Editing a minibinder against an HxlR family transcriptional regulator

The target is an HxlR family transcriptional regulator from Pseudomonadota.

Target sequence: MTRSNQISRSSCPVSCALDILGDKWTLLVVRDLIFFRKRYFGDFQNSPEKIATNILSDRLKKLEEGRILLRYRDPANARKVIYMPTEKCLDLVPPIMELLRWGAKYVPESDVHENLVQRFE

Starting binder sequence: EITEEEAEEILAILENDKYREILFGGPGSSKDYLNLVAALKDAPGVSEETKDKVLKKLREKHFEYKYATKKEKETIDRLYNEWLEKKKQ

Backbone model:
């Protein structure tokens, strides 16, 4: 048995996933890590959504603690760290793709890159 | 800085065709590959057994990567051969 009995809201798996992913920024960090191959802190700062530095730092830390990403020192520059997806992170590709499809279908302002969709189908 | 557990996660990705294709199968993926080879070569928190498994798999797969240049593939071979020479000592 795990910590599953520590229920702040619900044992529903959707609710549990939202406790990890359910803010405006976390899935966008995952999007950038996987789909745009962002690896360095500065890369994530250049998002079109303009994530604040303190929020980005917090979200990367939480994702690392949850083992959704890992980090290691850049072998070419010991002052930089590289972020990389884990298997748990890569399992977020299908739900992100479904959110993308839903947004493209129902949000008129949205714009989808079709070659990105085809690559990760 | 890479831990034993993290190295095992990297190996699991490399052994799963779906995950490997997501991470290593697109434009720009060769840099992740090179960085991992370089970082794992001298990772003090990873057993020699696990390093061997991961580095062997990374080298084995680099010939399959259509987005890696010839020079990048040669770099991977050089780093792996340096690892093999170190092990003989």

All structures and binding outcomes here come from computed models of the complex, and none is measured.

1. In the starting design, the first parent, binder Ala12 grazes target Glu87, and binder Asn35 rests against target Tyr72 and Ile82. True or false: A12S with N35L strengthens predicted binding? Prediction: True, binding improves, and this variant becomes the parent. Ser12 hydrogen-bonds to target Glu87, while Leu35 lies against target Arg39 and Ile82. Elsewhere, binder Lys18 gains a salt bridge to target Asp91, though some other contacts lapse. The new hydroxyl plausibly helps by pairing with a carboxylate, but neither edit is tested alone.

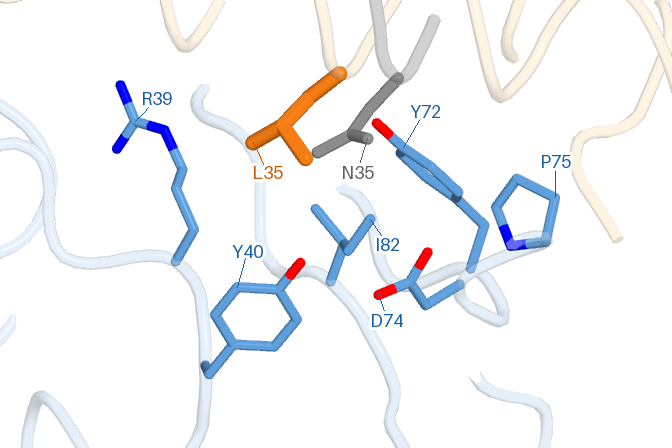
N35L near target Arg39, Tyr72 and Ile82, with the old side chain gray, the new one orange and target residues blue. Each close-up shows one of several predicted models, with close polar atoms joined by dashes; the text goes by what most predictions agree on, which may be fewer bonds.

2. Binder Leu23 touches target Pro85, the backbones of binder Leu23 and Pro27 hydrogen-bond to target Arg37, and binder Asp42 has no lasting contact. Claim: the L23I, P27N, D42K variant is a better predicted binder than the parent. Agree or disagree? Prediction: Disagree; it binds far worse, and the parent stays. The variant cannot be placed reliably on the target, so its contacts are unknown. Branching near the backbone at position 23, or losing the rigid proline, may disturb the stretch facing target Arg37.

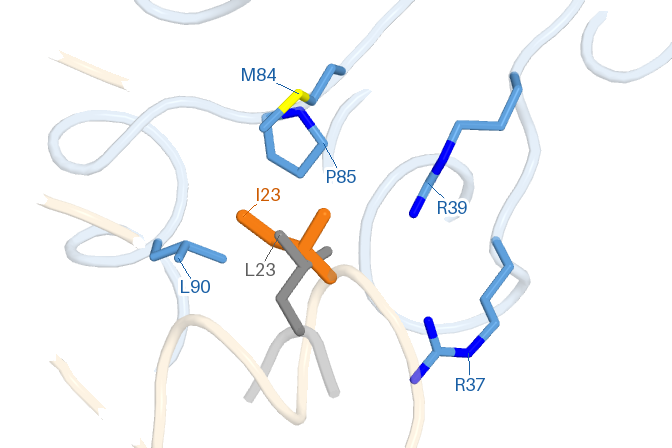
L23I near target Arg37, Met84, Pro85 and Leu90.

3. Binder Glu6 touches target Leu70, and binder Glu21 skims target Arg119. Binder Ile22, in helix 2, nestles against target Leu90, Val93 and Phe120, its backbone hydrogen-bonded to Arg119. What verdict describes the predicted binding consequence of E6I, E21Y and I22T? Prediction: Decline. The parent stays. Ile6 still meets target Leu70, and Tyr21 makes only glancing contacts. Thr22 keeps target Leu90 and shifts its backbone bond to Arg37, but loses Val93 and Phe120. Threonine may be too small and polar for that hydrophobic patch.

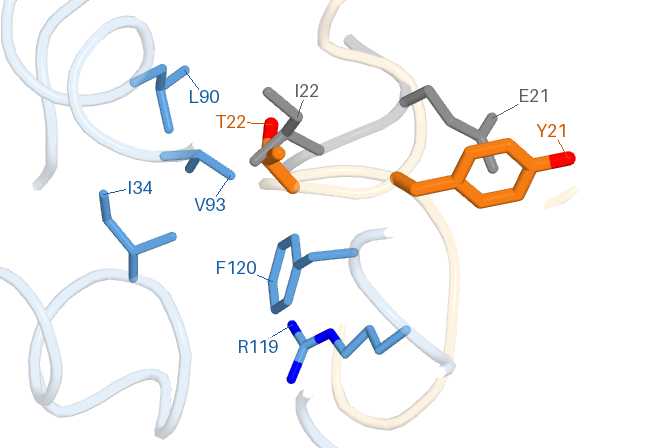
I22T and E21Y near target Leu90, Val93, Arg119 and Phe120.

4. Binder Lys18 forms a salt bridge with target Asp91, while binder Glu21 and Gly28 just reach target Arg119 and Arg37, respectively. Could K18R, E21P and G28V give a tighter modelled hold? Prediction: No, a far looser hold, and the edits are dropped. No dependable bound arrangement emerges. Arginine preserves the charge, so likelier causes are proline disrupting helix 2 or valine restricting the glycine loop.

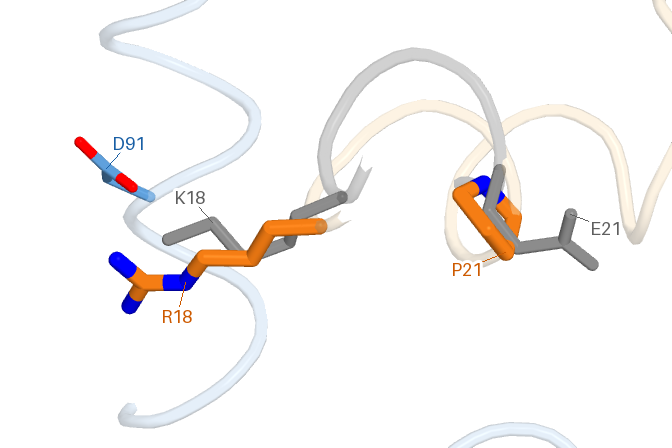
K18R and E21P with target Asp91.

5. Binder Glu9 lies against target Leu70, and binder Leu23 meets target Pro85 while its backbone bonds to Arg37. Are E9L and L23E expected to undermine what the parent does well? Prediction: Yes, they undermine it severely, and the parent is kept. The model finds no trustworthy placement for the variant. Burying a charge where leucine meets a nonpolar surface could be costly, although E9L may contribute too.

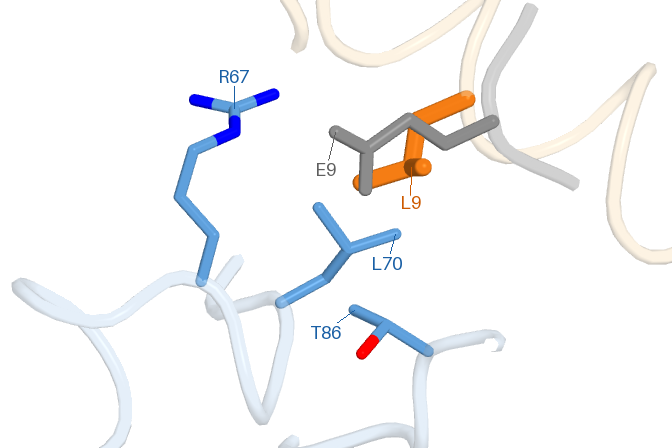
E9L near target Arg67, Leu70 and Thr86.

6. Binder Ile2 touches target Tyr72, and binder Ser29 brushes target Arg37. Binder Tyr19 lies across target Glu87, Leu90 and Asp91, hydrogen-bonding to the last. Does the I2D, Y19V, S29W variant outperform the parent at computed binding? Prediction: No, it underperforms by a wide margin and is set aside. Its position on the target is uncertain. Valine has neither the reach nor the hydroxyl of tyrosine, a plausible cause that cannot be separated from the other edits.

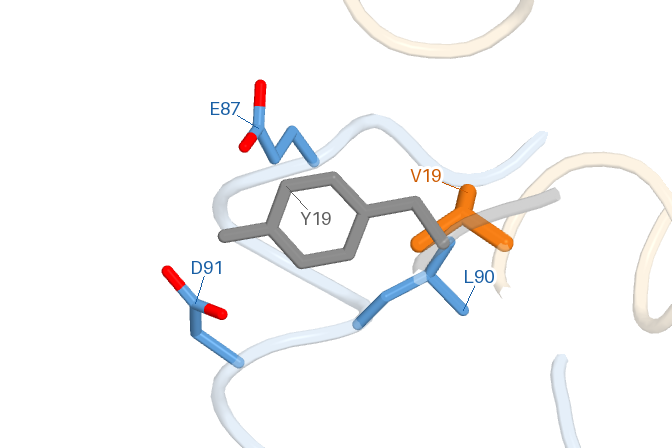
Y19V near target Glu87, Leu90 and Asp91.

7. Binder Leu36, in helix 3, presses against Met84 on a target strand. True or false: L36V strengthens predicted binding? Prediction: False; binding gets much weaker, and the parent stays. This edit alone leaves the complex without a reliable arrangement. Valine is still hydrophobic, but it is shorter and less suited to a helix, so the site probably depends on leucine's reach and shape.

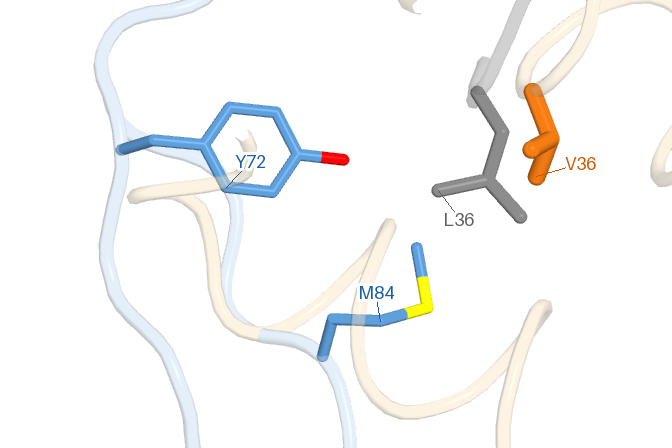
L36V near target Tyr72 and Met84, with the variant laid onto the parent's pose.

8. Binder Ile13, in helix 1, sits against target Thr86, Glu87 and Leu90, and binder Ala39 touches target Tyr72. Claim: the I13V, A39F variant is a better predicted binder than the parent. Agree or disagree? Prediction: Disagree; it binds far worse and is discarded. Val13 loses target Thr86, while Phe39 spreads over target Tyr72, Pro75 and Ile82. Added contact need not mean a better fit: the ring may crowd its site, or valine may leave a gap.

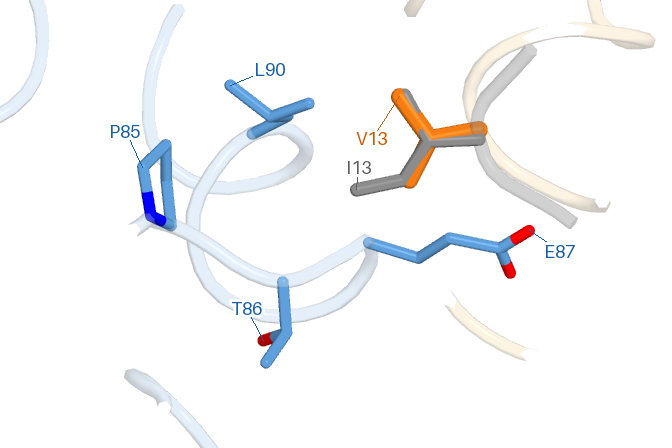
I13V near target Thr86, Glu87 and Leu90.

9. Binder Ile2 meets target Tyr72, binder Ile13 meets target Thr86, Glu87 and Leu90, and binder Leu36 meets target Met84. What is the expected binding consequence of I2P, I13L and L36F? Prediction: Decline. It is a large one, so the parent stays. Pro2 and Phe36 keep their partners, but Leu13 loses target Leu90. Binder Ile10 and Ile22 also part from target Leu70 and Val93, respectively. The new shapes may shift the hydrophobic face out of register.

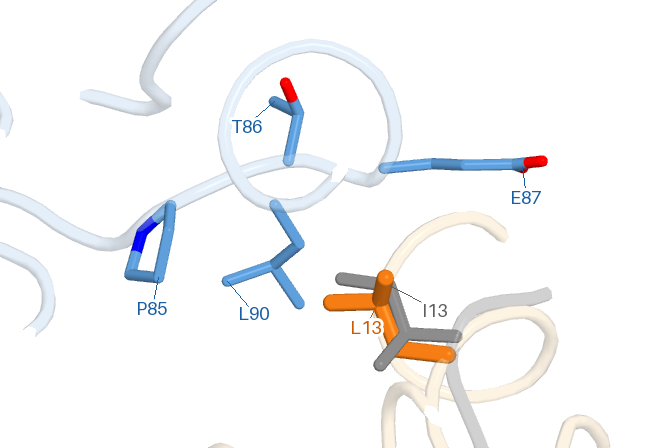
I13L near target Thr86, Glu87 and Leu90.

10. Binder Gly28, in the loop before helix 3, makes only faint contact with target Arg37. Could G28W give a tighter modelled hold? Prediction: No, a much looser hold, and glycine is kept. Trp28 touches the same arginine just as faintly, so the contacts do not explain the result. The loop may need glycine's backbone freedom or lack room for a bulky ring.

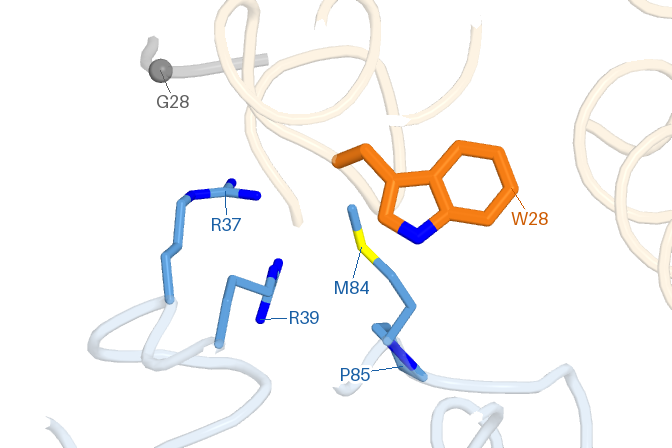
G28W near target Arg37, Arg39 and Met84, with the parent laid onto the variant's pose.

11. Binder Glu9, within helix 1, leans on target Leu70. Is E9P expected to undermine what the parent does well? Prediction: Yes, it undermines binding, and the parent stays. Pro9 has no persistent contact with the target. Proline also lacks the backbone hydrogen that a helix uses for bonding, so local distortion may add to the cost of the lost contact.

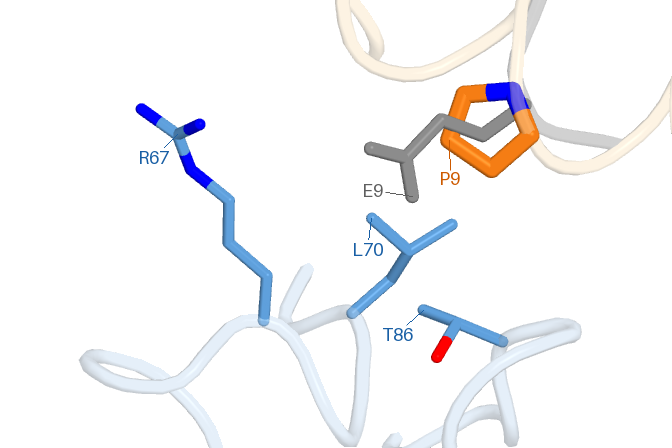
E9P near target Arg67, Leu70 and Thr86.

12. Along helix 3, binder Leu35 touches target Arg39 and Ile82, binder Leu36 touches target Met84, and binder Ala39 touches target Tyr72. Does the L35M, L36N, A39E variant outperform the parent at computed binding? Prediction: No, it falls far short and is dropped. No credible docking arrangement is found. Polar groups probably suit this largely nonpolar patch poorly, and trial 7 suggests that losing Leu36 could be enough.

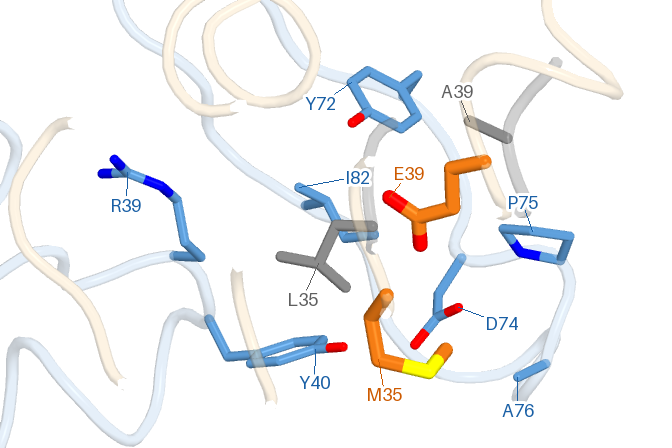
L35M and A39E near target Arg39, Tyr72, Pro75 and Ile82, with the variant laid onto the parent's pose.

13. Binder Glu5 forms a salt bridge with target Arg67. Binder Glu1 grazes target Tyr72 and Arg73, and binder Glu21 grazes target Arg119. True or false: E1T, E5Q and E21L together strengthen predicted binding? Prediction: False; binding gets weaker, and the parent stays. Gln5 touches and hydrogen-bonds to target Arg67 without the charge pairing, while Thr1 and Leu21 remain marginal. Each edit removes a negative charge near a target arginine, so reduced attraction is a reasonable inference.

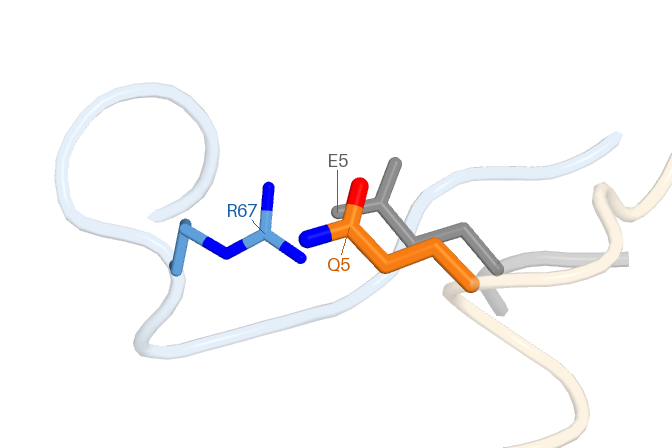
E5Q with target Arg67.

14. Binder Glu6 and Glu9 both rest on target Leu70, and binder Leu35 meets target Arg39 and Ile82. Claim: the E6D, E9T, L35N variant is a better predicted binder than the parent. Agree or disagree? Prediction: Agree, it binds better and becomes the parent. Asp6 and Thr9 keep target Leu70, and Thr9 adds target Thr86. The restored Asn35 meets target Tyr72 and Ile82, while binder Leu36 and Ala38 regain target Tyr72 and Pro75, respectively. Shorter side chains may seat helix 1 better, although binder Ile10 loses target Leu70. Position 35 has now changed in both directions within improved variants, so its preference is unresolved.

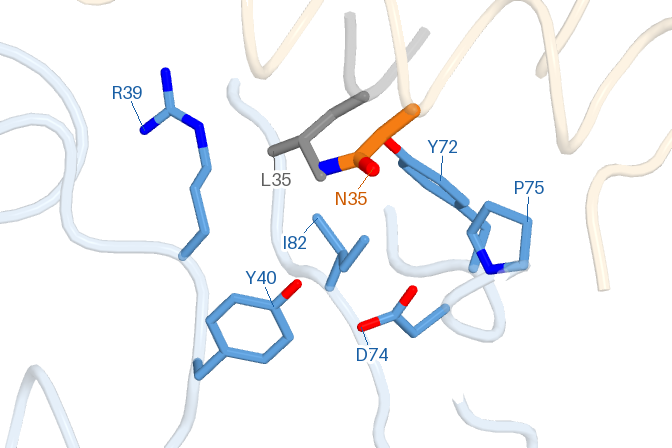
L35N near target Arg39, Tyr72, Pro75 and Ile82.

15. Binder Ile2, in the N-terminal loop, lies against target Tyr72. Which verdict describes the predicted binding consequence of I2Y? Prediction: Decline. The parent from trial 14 stays. Tyr2 still meets target Tyr72, and binder Asp32 gains contact with target Met84, so the contacts offer no clear explanation. A larger side chain may be awkward at this edge.

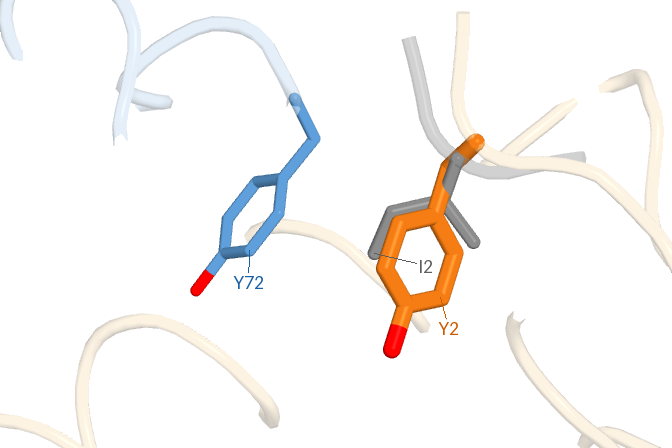
I2Y with target Tyr72.

16. Binder Tyr19 covers target Glu87, Leu90 and Asp91 and hydrogen-bonds to that aspartate. Binder Glu1 skims target Tyr72 and Arg73, and binder Leu84 has no regular target partner. Could E1M, Y19N and L84K give a tighter modelled hold? Prediction: No, a far looser hold, and the edits are dropped. Asn19 retains only target Leu90, while Met1 and Lys84 engage as little as their predecessors. Losing the tyrosine is the likeliest cause, consistent with trial 6, though neither trial isolates it.

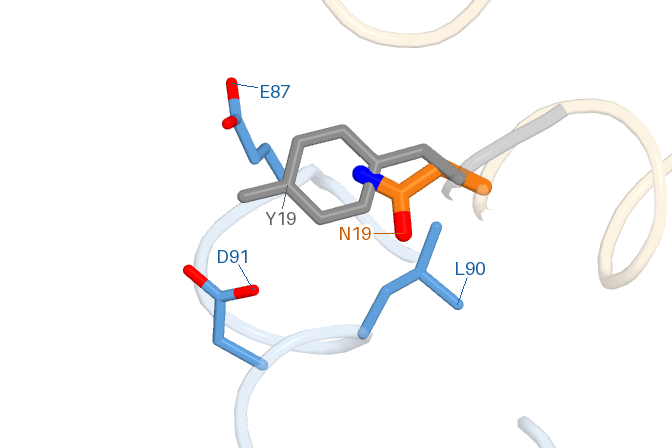
Y19N near target Glu87, Leu90 and Asp91.

17. Binder Ile2 rests against target Tyr72 in the parent. Is I2T expected to undermine what the parent does well? Prediction: No, it builds on it, and the edit is kept. Thr2 only brushes target Tyr72, while binder Phe24 and Asp32 gain contact with target Met84. A smaller residue here may let the binder settle better elsewhere, which also fits the decline with tyrosine. The Asp32 contact appears in trials 8 and 15 too, so it is unlikely to explain the gain alone.

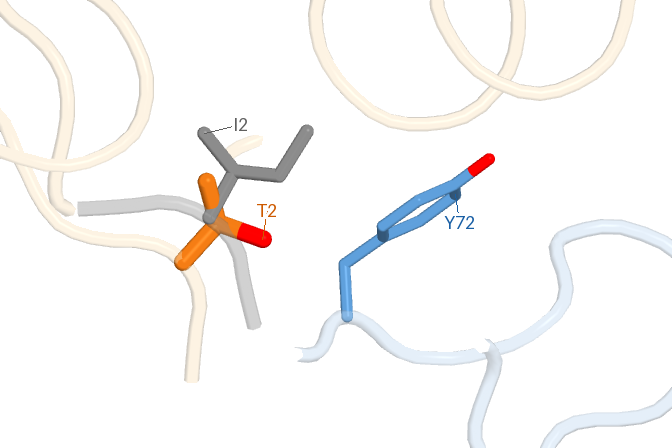
I2T with target Tyr72.

The best design overall comes from trial 17. It carries I2T, E6D, E9T and A12S, has a confidently modelled interface, and is predicted to bind far better than the start.

Final binder sequence: ETTEEDAETILSILENDKYREILFGGPGSSKDYLNLVAALKDAPGVSEETKDKVLKKLREKHFEYKYATKKEKETIDRLYNEWLEKKKQ

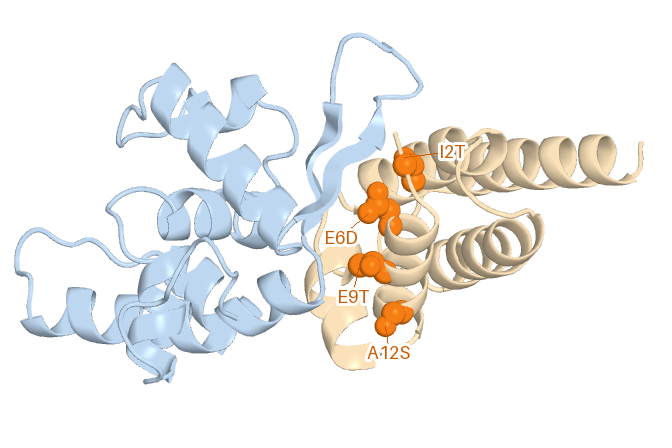
The final complex, with the target pale blue, the binder pale orange and side chains that differ from the start as orange spheres.

The predictions favor a closely fitted hydrophobic core. Binder Ile13, Tyr19, Ile22 and Leu23 gather around target Leu90, while binder Leu23, Phe24 and Leu36 cover target Met84. Binder Asn35 and the small Ala38 and Ala39 fit the surface around target Tyr72 and Pro75. Single edits support keeping leucine at 36 and glycine at 28 and choosing threonine at 2; most other preferences rest on combined edits or modelled contacts.

Around that core, the predictions favor acidic residues facing arginines: binder Glu5 and Asp6 at target Arg67, and binder Asp32 at target Arg37 and Arg39. They also favor hydroxyl-bearing side chains, with binder Thr9, Ser12 and Tyr19 hydrogen-bonding to target Arg67, Glu87 and Asp91, respectively. They disfavor proline within the contacting helices, bulky rings at binder positions 2 and 28, and polar replacements in the core, where even swapping one hydrophobic shape for another can be costly.